The target is a phage regulatory CII family protein from Burkholderiales, with the sequence: MNVQTAAFNLVHDHPGGTSALAPLLGKSTSTLNHEVDPNYATAKLGLADALKLTLLTKNHAILNAFAMACHCMVLPLPPCPDDSDDNTFKSVTRVAREFAELISQVGEVMADGAVSDNELRRVEREATELVSAIQAVLTTLRLRNEASRPKTFREVC

The starting binder is a 123-residue nanobody, numbered here sequentially along its chain and not by an antibody scheme: EVKLVESGGGLVQPGGSLRLSCAASGGTFRLSDFGWYRQTPGKQRDLVADITRTGITLYGDSVKGRFTISRDNTKNTVYLQMNSLKPEDTAVYYCARFDYHFLVSNNRETEYWGQGTQVTVSS

In silico complex, binder last:
């Protein structure tokens, strides 16, 4: 799905459609309709409005369309870590635990040879937990690397 | 099982203040985004405030400067401090939890909602 079609679907699939979303962007319903319409060449949805729509609707269709066009995937940001040494050890230990949980879930799901939608979502949730644990380790290491440099203000968290 | 329990609503005079709390259980609180939404009869739920897992906040235009969302990851609780309350702030306030799943095919975050708490601003 291309970015233009993703924006159209995001707006029109939202409860209340453009009537609900346009005022939140400071626009008329007609303006937003034209900006997301692939057949209206003279009206274009701006980048700032595309971001606001994503945040307001919690619908990642535009974001995922960009990522797919760029041959990438989108991952959620991890929470802010603290920078104690205990947290570094806990972060690594959490990776091991989440990996074991993922393997256990895959084993259970594969046992009957068919994978239901609910089983797939359960494995995806566990995979998300593992990716988050890996990101926490990397964030902790980045913060320690920054702390070993001359005085610099942190911009993360 | 994910549960969200709101508290702190009530009746208050114009110009007054209230603090709403949302106690969250189930899942991993630190990995979730949260928000406060409000609804009056016959209308859709409106965004009041969102807070991400990294602490970034977003406010509805009508409440910006008057309301403050915050989260406490040690108590698994989200707060909404409401100052300078106006009669148009009268609504049922809902706590919402949003989870984004890796490889989600439908592009939508998973949503969980509390049962709501009534806030009434009148003389």
């Amino acid at each position: 799905m291309n970015v233009q079609t993703a924006a159209f679907n995001l707006v029109h699939d939202h409860p209340g459609g453009t009537s609900a979303l346009a005022p939140l962007l400071g626009k008329s319903t007609s303006t937003l309709n034209h900006e997301v319409d692939p057949n209206y060449a003279t009206a274009k949805l701006g980048l700032a409005d595309a971001l606001k729509l994503t945040l307001l609707t919690k619908n990642h269709a535009i974001l995922n369309a960009f990522a797919m066009a760029c041959h990438c995937m989108v991952l959620p940001l991890p929470p802010c870590p603290d920078d104690s040494d205990d947290n570094t050890f806990k972060s690594v230990t959490r990776v091991a635990r989440e990996f074991a949980e993922l393997i256990s879930q895959v084993g259970e799901v594969m046992a009957d040879g068919a994978v239901s939608d609910n089983e797939l979502r359960r494995v995806e949730r566990e995979a998300t937990e593992l990716v988050s644990a890996i990101q926490a380790v990397l964030t902790t290491l980045r913060l320690r690397n920054e702390a070993s440099r001359p005085k610099t203000f942190r911009e993360v968290c | 099982e994910v549960k969200l329990v709101e508290s702190g609503g009530g009746l208050v005079q114009p110009g007054g203040s209230l603090r709403l709390s949302c106690a969250a259980s189930g899942g991993t609180f630190r990995l979730s985004d949260f928000g406060w939404y409000r609804q009056t009869p016959g209308k859709q739920r409106d965004l009041v405030a969102d807070i991400t897992r990294t602490g970034i906040t977003l406010y509805g235009d009508s409440v910006k400067g008057r309301f403050t969302i915050s989260r406490d990851n040690t108590k698994n609780t989200v707060y909404l401090q409401m100052n300078s309350l106006k009669p148009e702030d009268t609504a049922v306030y809902y706590c919402a939890r949003f989870d984004y799943h890796f490889l989600v095919s439908n592009n939508r975050e998973t949503e969980y909602w509390g049962q709501g708490t009534q806030v009434t601003v009148s003389s």

The site comprises the target's segment from L55 to N64, a proline-rich loop from M73 to D82, and a helix face from E124 to S132. The binder's CDR3 loop reaches all three, CDR1 lies near target P79 and S132, and CDR2 meets target K58 and L77. Every structure and every effect on binding described here is computed, not measured.

The first mutant combines F98L and R108K in CDR3, where F98 rests against target K58 and R108 against target N59. Compared with the starting design, it is predicted to bind worse. It cannot be placed reliably on the target, so its contacts are unknown. Keeping a hydrophobic residue at 98 and a positive charge at 108 is apparently not enough.

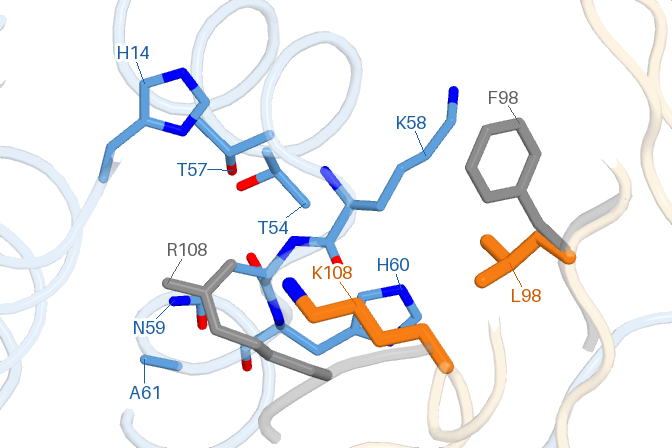
F98L and R108K are overlaid on the starting pose near target K58, N59 and H60, with old side chains gray, new ones orange and target residues blue. Dashes in these pictures mark polar contacts in a single prediction; a bond that most other predictions lack is treated as absent in the text.

The next mutant carries N107V and R108S. Binder N107 pairs its backbone with that of target H60, lies against H60 and A61, and hydrogen-bonds to N64, while binder R108 touches target N59. The prediction classes the pair as affinity-lowering, and no dependable pose emerges. Valine has no amide to offer target N64, which may contribute, but the swaps cannot be separated.

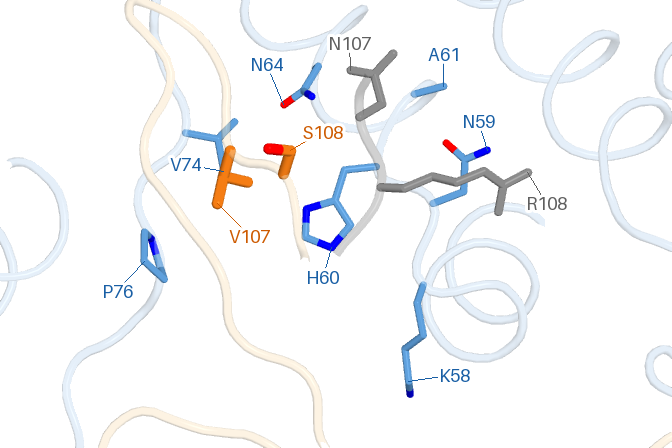
N107V and R108S are overlaid on the starting pose beside target N59, H60, A61 and N64.

L31T and D50Q alter a CDR1 leucine that touches target P79, E129 and S132, and a CDR2 aspartate that forms a salt bridge with target K58. If the binder undergoes both swaps, its complex is predicted to form less readily. The new geometry is uncertain, although neutral glutamine cannot keep the salt bridge and threonine offers less nonpolar surface than leucine.

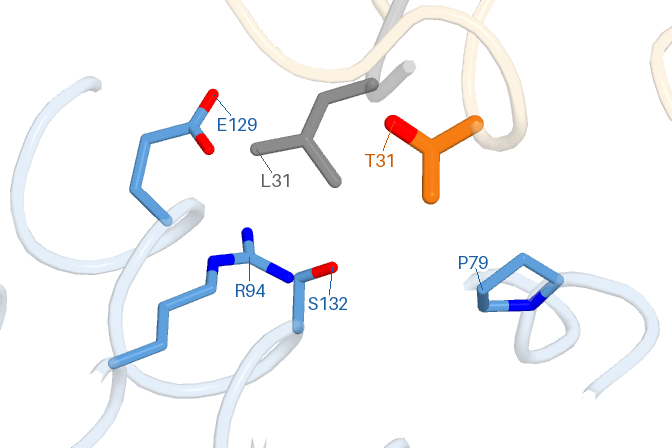
L31T is shown with target P79, R94, E129 and S132.

F102T and N107F both fall in CDR3. F102 sits against target L75, A127 and T128, and N107 engages target H60, A61 and N64. With these swaps, the binder is expected to bind less tightly, so the starting design stands. No pose is trustworthy enough to show whether the lost ring at 102 matters, or the bulky ring replacing an amide at 107.

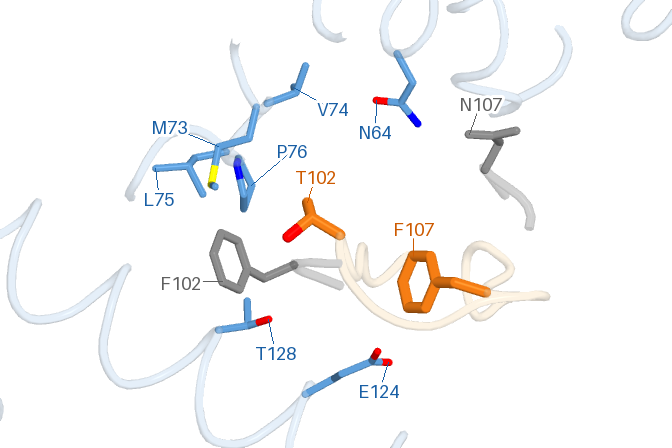
F102T and N107F are overlaid on the starting pose among target N64, L75, P76 and T128.

Y100W enlarges a CDR3 aromatic residue that lies against target H60 and P76. The model estimates that this swap boosts binding, and it is carried forward. W100 keeps those contacts, extends to target V74 and L75, and hydrogen-bonds to H60. The larger indole probably covers more of the nonpolar loop while supplying a polar group for the histidine.

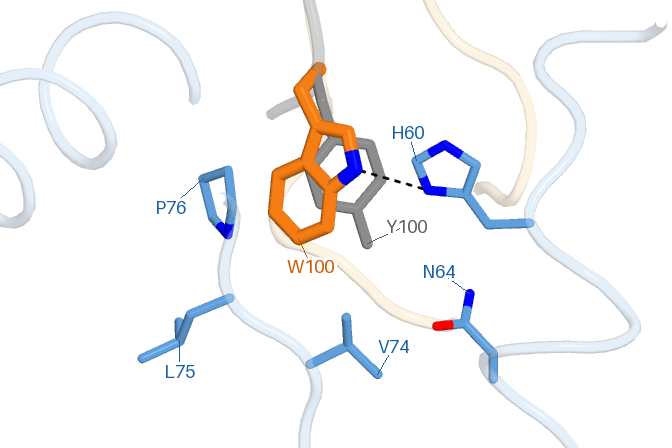
Y100W is shown with target H60, V74, L75 and P76.

On this background, L31K replaces the leucine touching target P79 and E129, and N107G removes the side chain that bonds to target N64. For this mutant, we would expect binding far weaker than that of the best design so far. Its placement is unresolved. Lysine may sit poorly near target R94, and glycine may loosen the backbone that pairs with target H60.

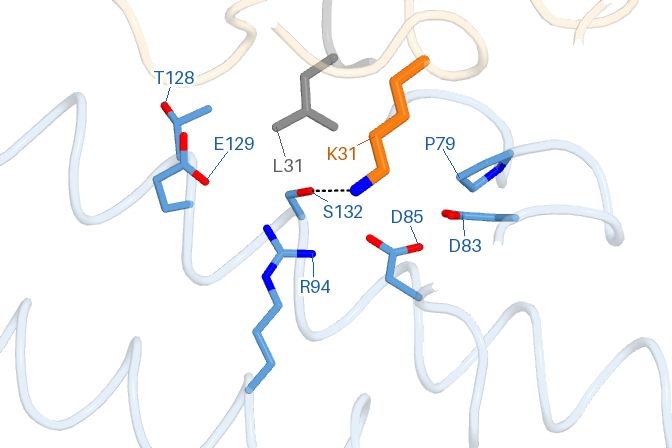
L31K is shown with target P79, R94, E129 and S132.

Another mutant joins R30V to W100I. R30, in CDR1, leans on target P79 close to the like charge of target R94, and W100 covers target H60 and V74 through P76. Against the best design so far, predicted binding is worse, with no reliable pose. Any relief of charge repulsion is perhaps outweighed by losing the indole or the arginine's reach.

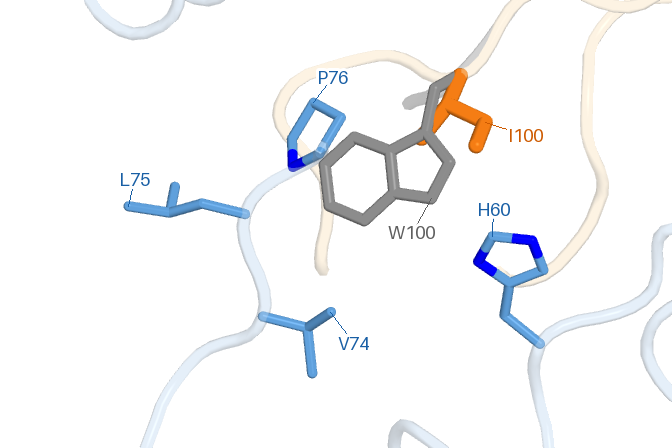
W100I is shown with target H60, V74, L75 and P76.

F102V and V104S shrink two CDR3 side chains, the first touching target L75, A127 and T128 and the second target M68. The mutant is computed to be strongly affinity-enhancing, and both swaps are kept. V102 retains the phenylalanine's partners, adds target P76 and V131, and makes a backbone hydrogen bond to target T128. S104 only grazes target E124. Elsewhere, binder L31 regains target S132 and binder L103 leaves target E124. A compact valine may let CDR3 settle closer to the helix, although the serine could share the credit.

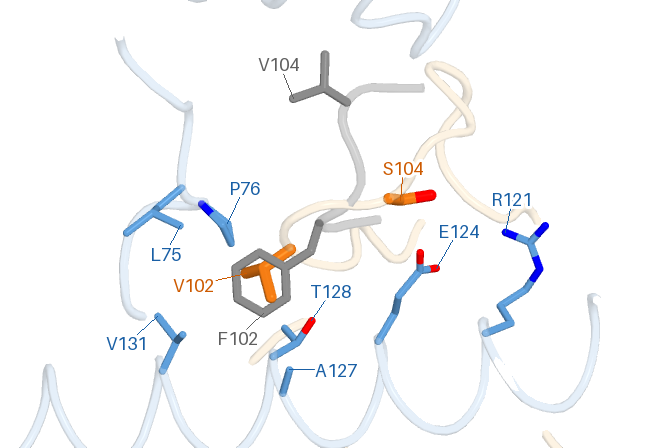
F102V and V104S are shown with target L75, P76, E124, A127, T128 and V131.

H101G removes a CDR3 side chain that lies along target E124 and R125. With this swap in place, the modelled complex forms less readily. G101 makes a backbone hydrogen bond to target E124 and binder R30 gains one to target S132, but binder V102 loses target P76. The new bonds apparently do not repay the histidine's packing on the helix, and glycine may also make the loop too mobile.

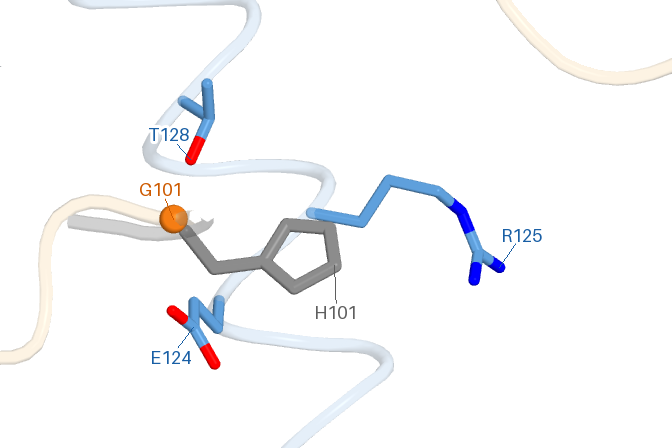
H101G is shown with target E124, R125 and T128.

S105R puts a long, positive side chain at a CDR3 position that just brushes target E124. The binder is expected to bind about as tightly as before, and the swap is not kept. R105 reaches toward target D117, L120 and E124 but makes only glancing contact. Nearby acidic residues seem to offer little when no salt bridge forms.

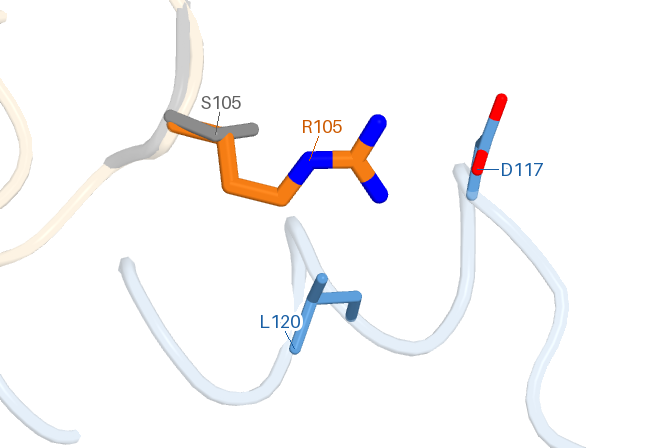
S105R is shown with target D117 and L120.

F98L, this time alone, replaces the ring that rests on target K58. The model estimates that it greatly diminishes binding, and yields no credible pose. A flat aromatic face can support both the aliphatic stem and the charge of a lysine, which leucine probably does poorly. This swap may therefore also explain the earlier result with R108K.

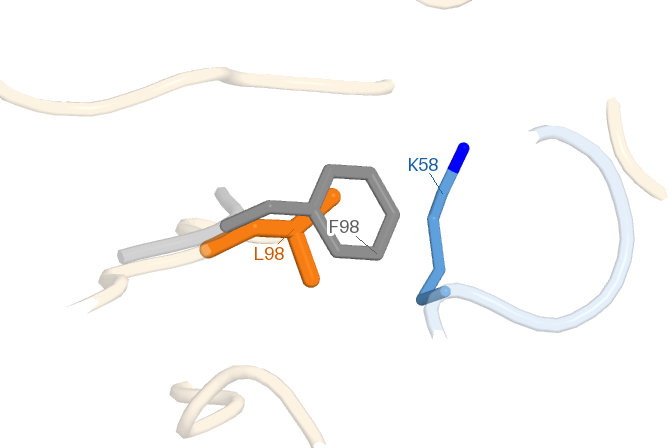
F98L is shown with target K58.

W100Y and E109P come together in the next mutant. W100 hydrogen-bonds to target H60 and covers V74 through P76. E109, also in CDR3, pairs its backbone with that of target K58, touches K58 and H60, and hydrogen-bonds to H60. We would expect binding stronger than that of the best design so far, and both swaps are carried forward.

Y100 now lies against target H60 and hydrogen-bonds to it and to the backbone of target K58, while P109 simply rests on K58. Binder Y37, in the framework, gains a hydrogen bond to target K58, binder L58 meets target L55, and binder V102 loses target P76. Proline has no backbone NH to donate, so the tyrosine hydroxyl may take over a vacated partner while the proline stiffens the loop. That could explain why tyrosine serves well here after trailing tryptophan alongside E109, but no mutant pairs tryptophan with P109.

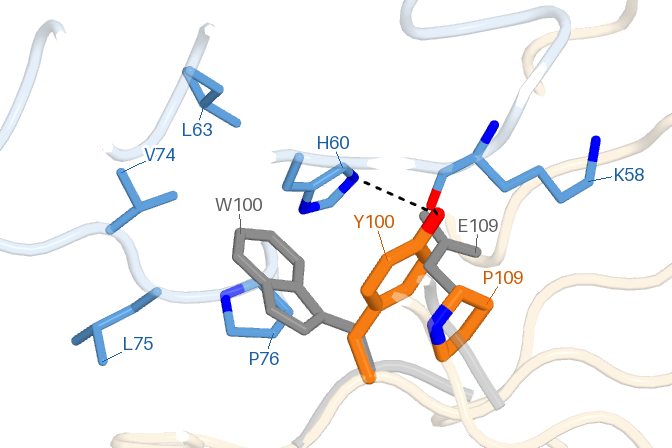
W100Y and E109P are shown with target K58, H60, V74, L75 and P76.

L31Y and N107L change the leucine touching target P79 and S132 and the asparagine engaging target H60, A61 and N64. Relative to the best design so far, the prediction is worse. Y31 keeps its partners and hydrogen-bonds to target R94. L107 keeps the backbone pairing with target H60 but touches N64 without a hydrogen bond. Binder R30 gains a salt bridge to target D85 and binder R53 reaches target L77 and P79, whereas binder T28 loses its bond to target E129 and binder L103 leaves target M73. The missing amide may matter, but these mixed changes do not settle the cause.

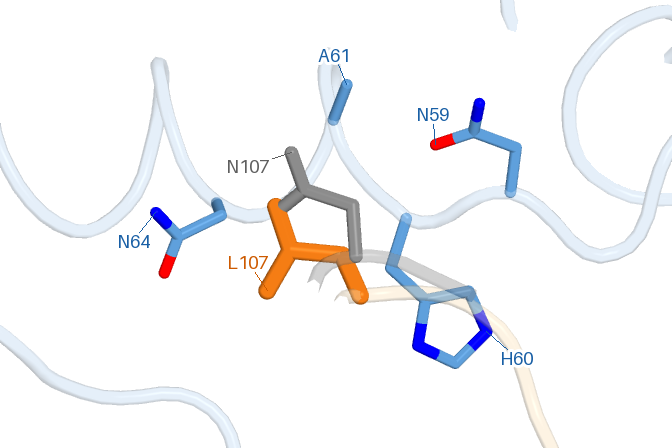
N107L is shown with target N59, H60, A61 and N64.

R30I is next paired with Y100S. R30 touches target P79 and bonds to the backbone of C80, and Y100 bonds to target K58 and H60. The prediction marks this mutant as strongly affinity-lowering, and its position on the target is unclear. Serine is probably too short to put its hydroxyl where tyrosine does, and the isoleucine side chain cannot hydrogen-bond.

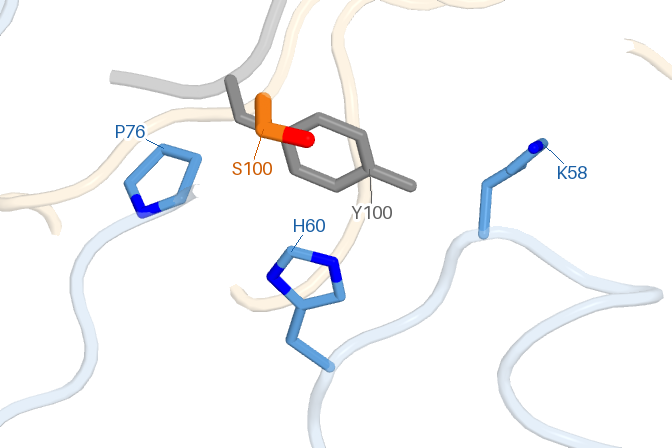
Y100S is shown with target K58, H60 and P76.

P109W exchanges the proline resting on target K58 for a large aromatic residue. If the binder takes this swap, the complex is predicted to form far less readily. No convincing pose is available, but the indole may crowd the binder residues gathered around that lysine, and the loop loses proline's restraint.

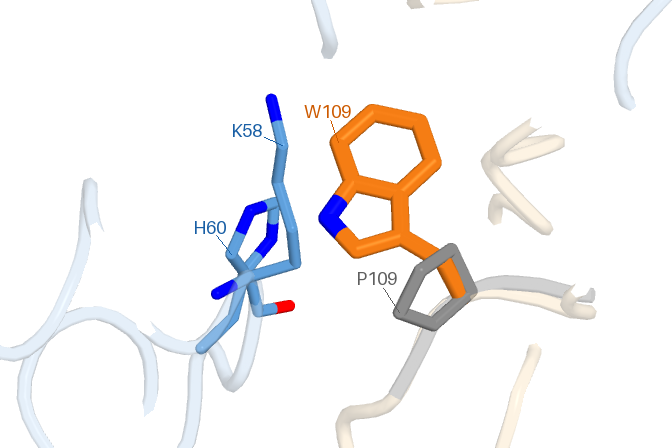
P109W is shown with target K58 and H60.

R30G and Y100T again replace the arginine at target P79 and C80 and the tyrosine at target K58 and H60. With them, the binder is expected to bind much less tightly. G30 scarcely reaches target P79, T100 touches target P76 instead of H60, and binder L58 picks up target L56. The hydrogen bonds of the old side chains are gone, a likely cause that cannot be assigned to either swap alone.

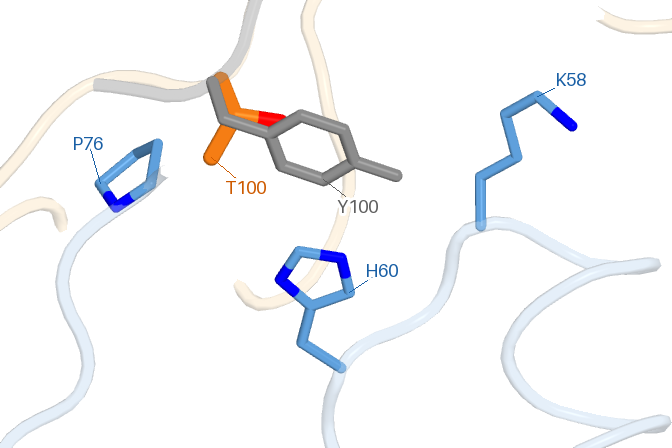
Y100T is shown with target K58, H60 and P76.

V102P and R108P introduce prolines into CDR3. V102 fits against target L75, A127, T128 and V131, with a backbone bond to T128, and R108 lies on target N59. The model estimates that the pair sharply diminishes binding, and leaves the pose undetermined. Either proline could distort the loop, and the one at 102 may disrupt the bond to target T128.

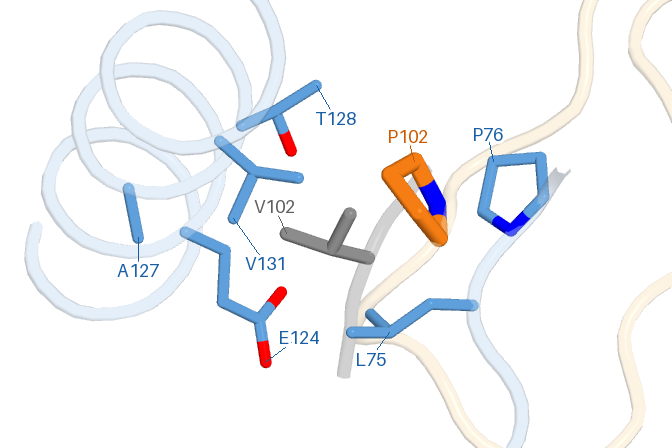
V102P is shown with target L75, A127, T128 and V131.

F98K places a lysine where the ring meets target K58. For this mutant, we would expect binding far weaker than that of the best design so far. K98 still touches target K58, and binder Y100 now leans on it too, but binder Y37 loses its hydrogen bond to it. Adjacent positive charges probably add repulsion to the cost of losing the ring.

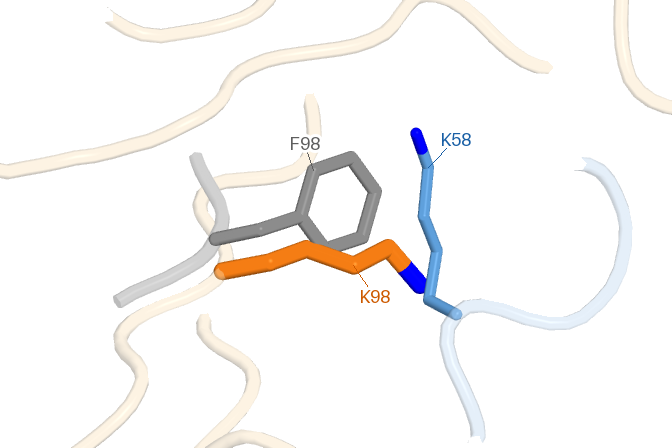
F98K is shown with target K58.

The best design overall carries F102V, V104S and E109P, with position 100 back at tyrosine. It is predicted to bind far better than the start, and its interface is modelled with moderate confidence. Its sequence is: EVKLVESGGGLVQPGGSLRLSCAASGGTFRLSDFGWYRQTPGKQRDLVADITRTGITLYGDSVKGRFTISRDNTKNTVYLQMNSLKPEDTAVYYCARFDYHVLSSNNRPTEYWGQGTQVTVSS

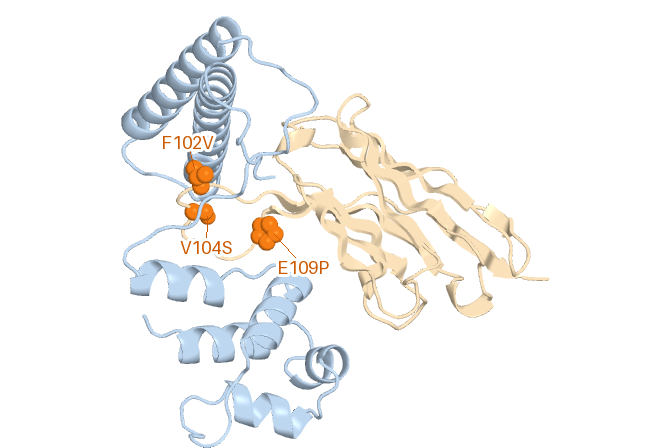
The whole final complex is shown with the target pale blue, the binder pale orange and the side chains that differ from the start as orange spheres.

The predictions favor a binder that surrounds target K58 with an aromatic ring at 98, an acid at 50, tyrosines at 37 and 100, and proline at 109. Position 100 does best with an aromatic residue that can hydrogen-bond to target H60, and 107 with an asparagine that bonds to target N64. At the target helix, they favor histidine at 101 and a compact valine at 102, accompanied by serine at 104. Binder R30 and L31 are best left against target P79, although the evidence for them, as for 50, 102, 104 and 107, comes only from paired swaps.

The clearest things to avoid are leucine or lysine at binder position 98, tryptophan at 109 and glycine at 101. Mutants with small residues at 100, or with prolines at 102 and 108, also fare badly in the predictions, and an arginine at the peripheral position 105 brings no expected gain.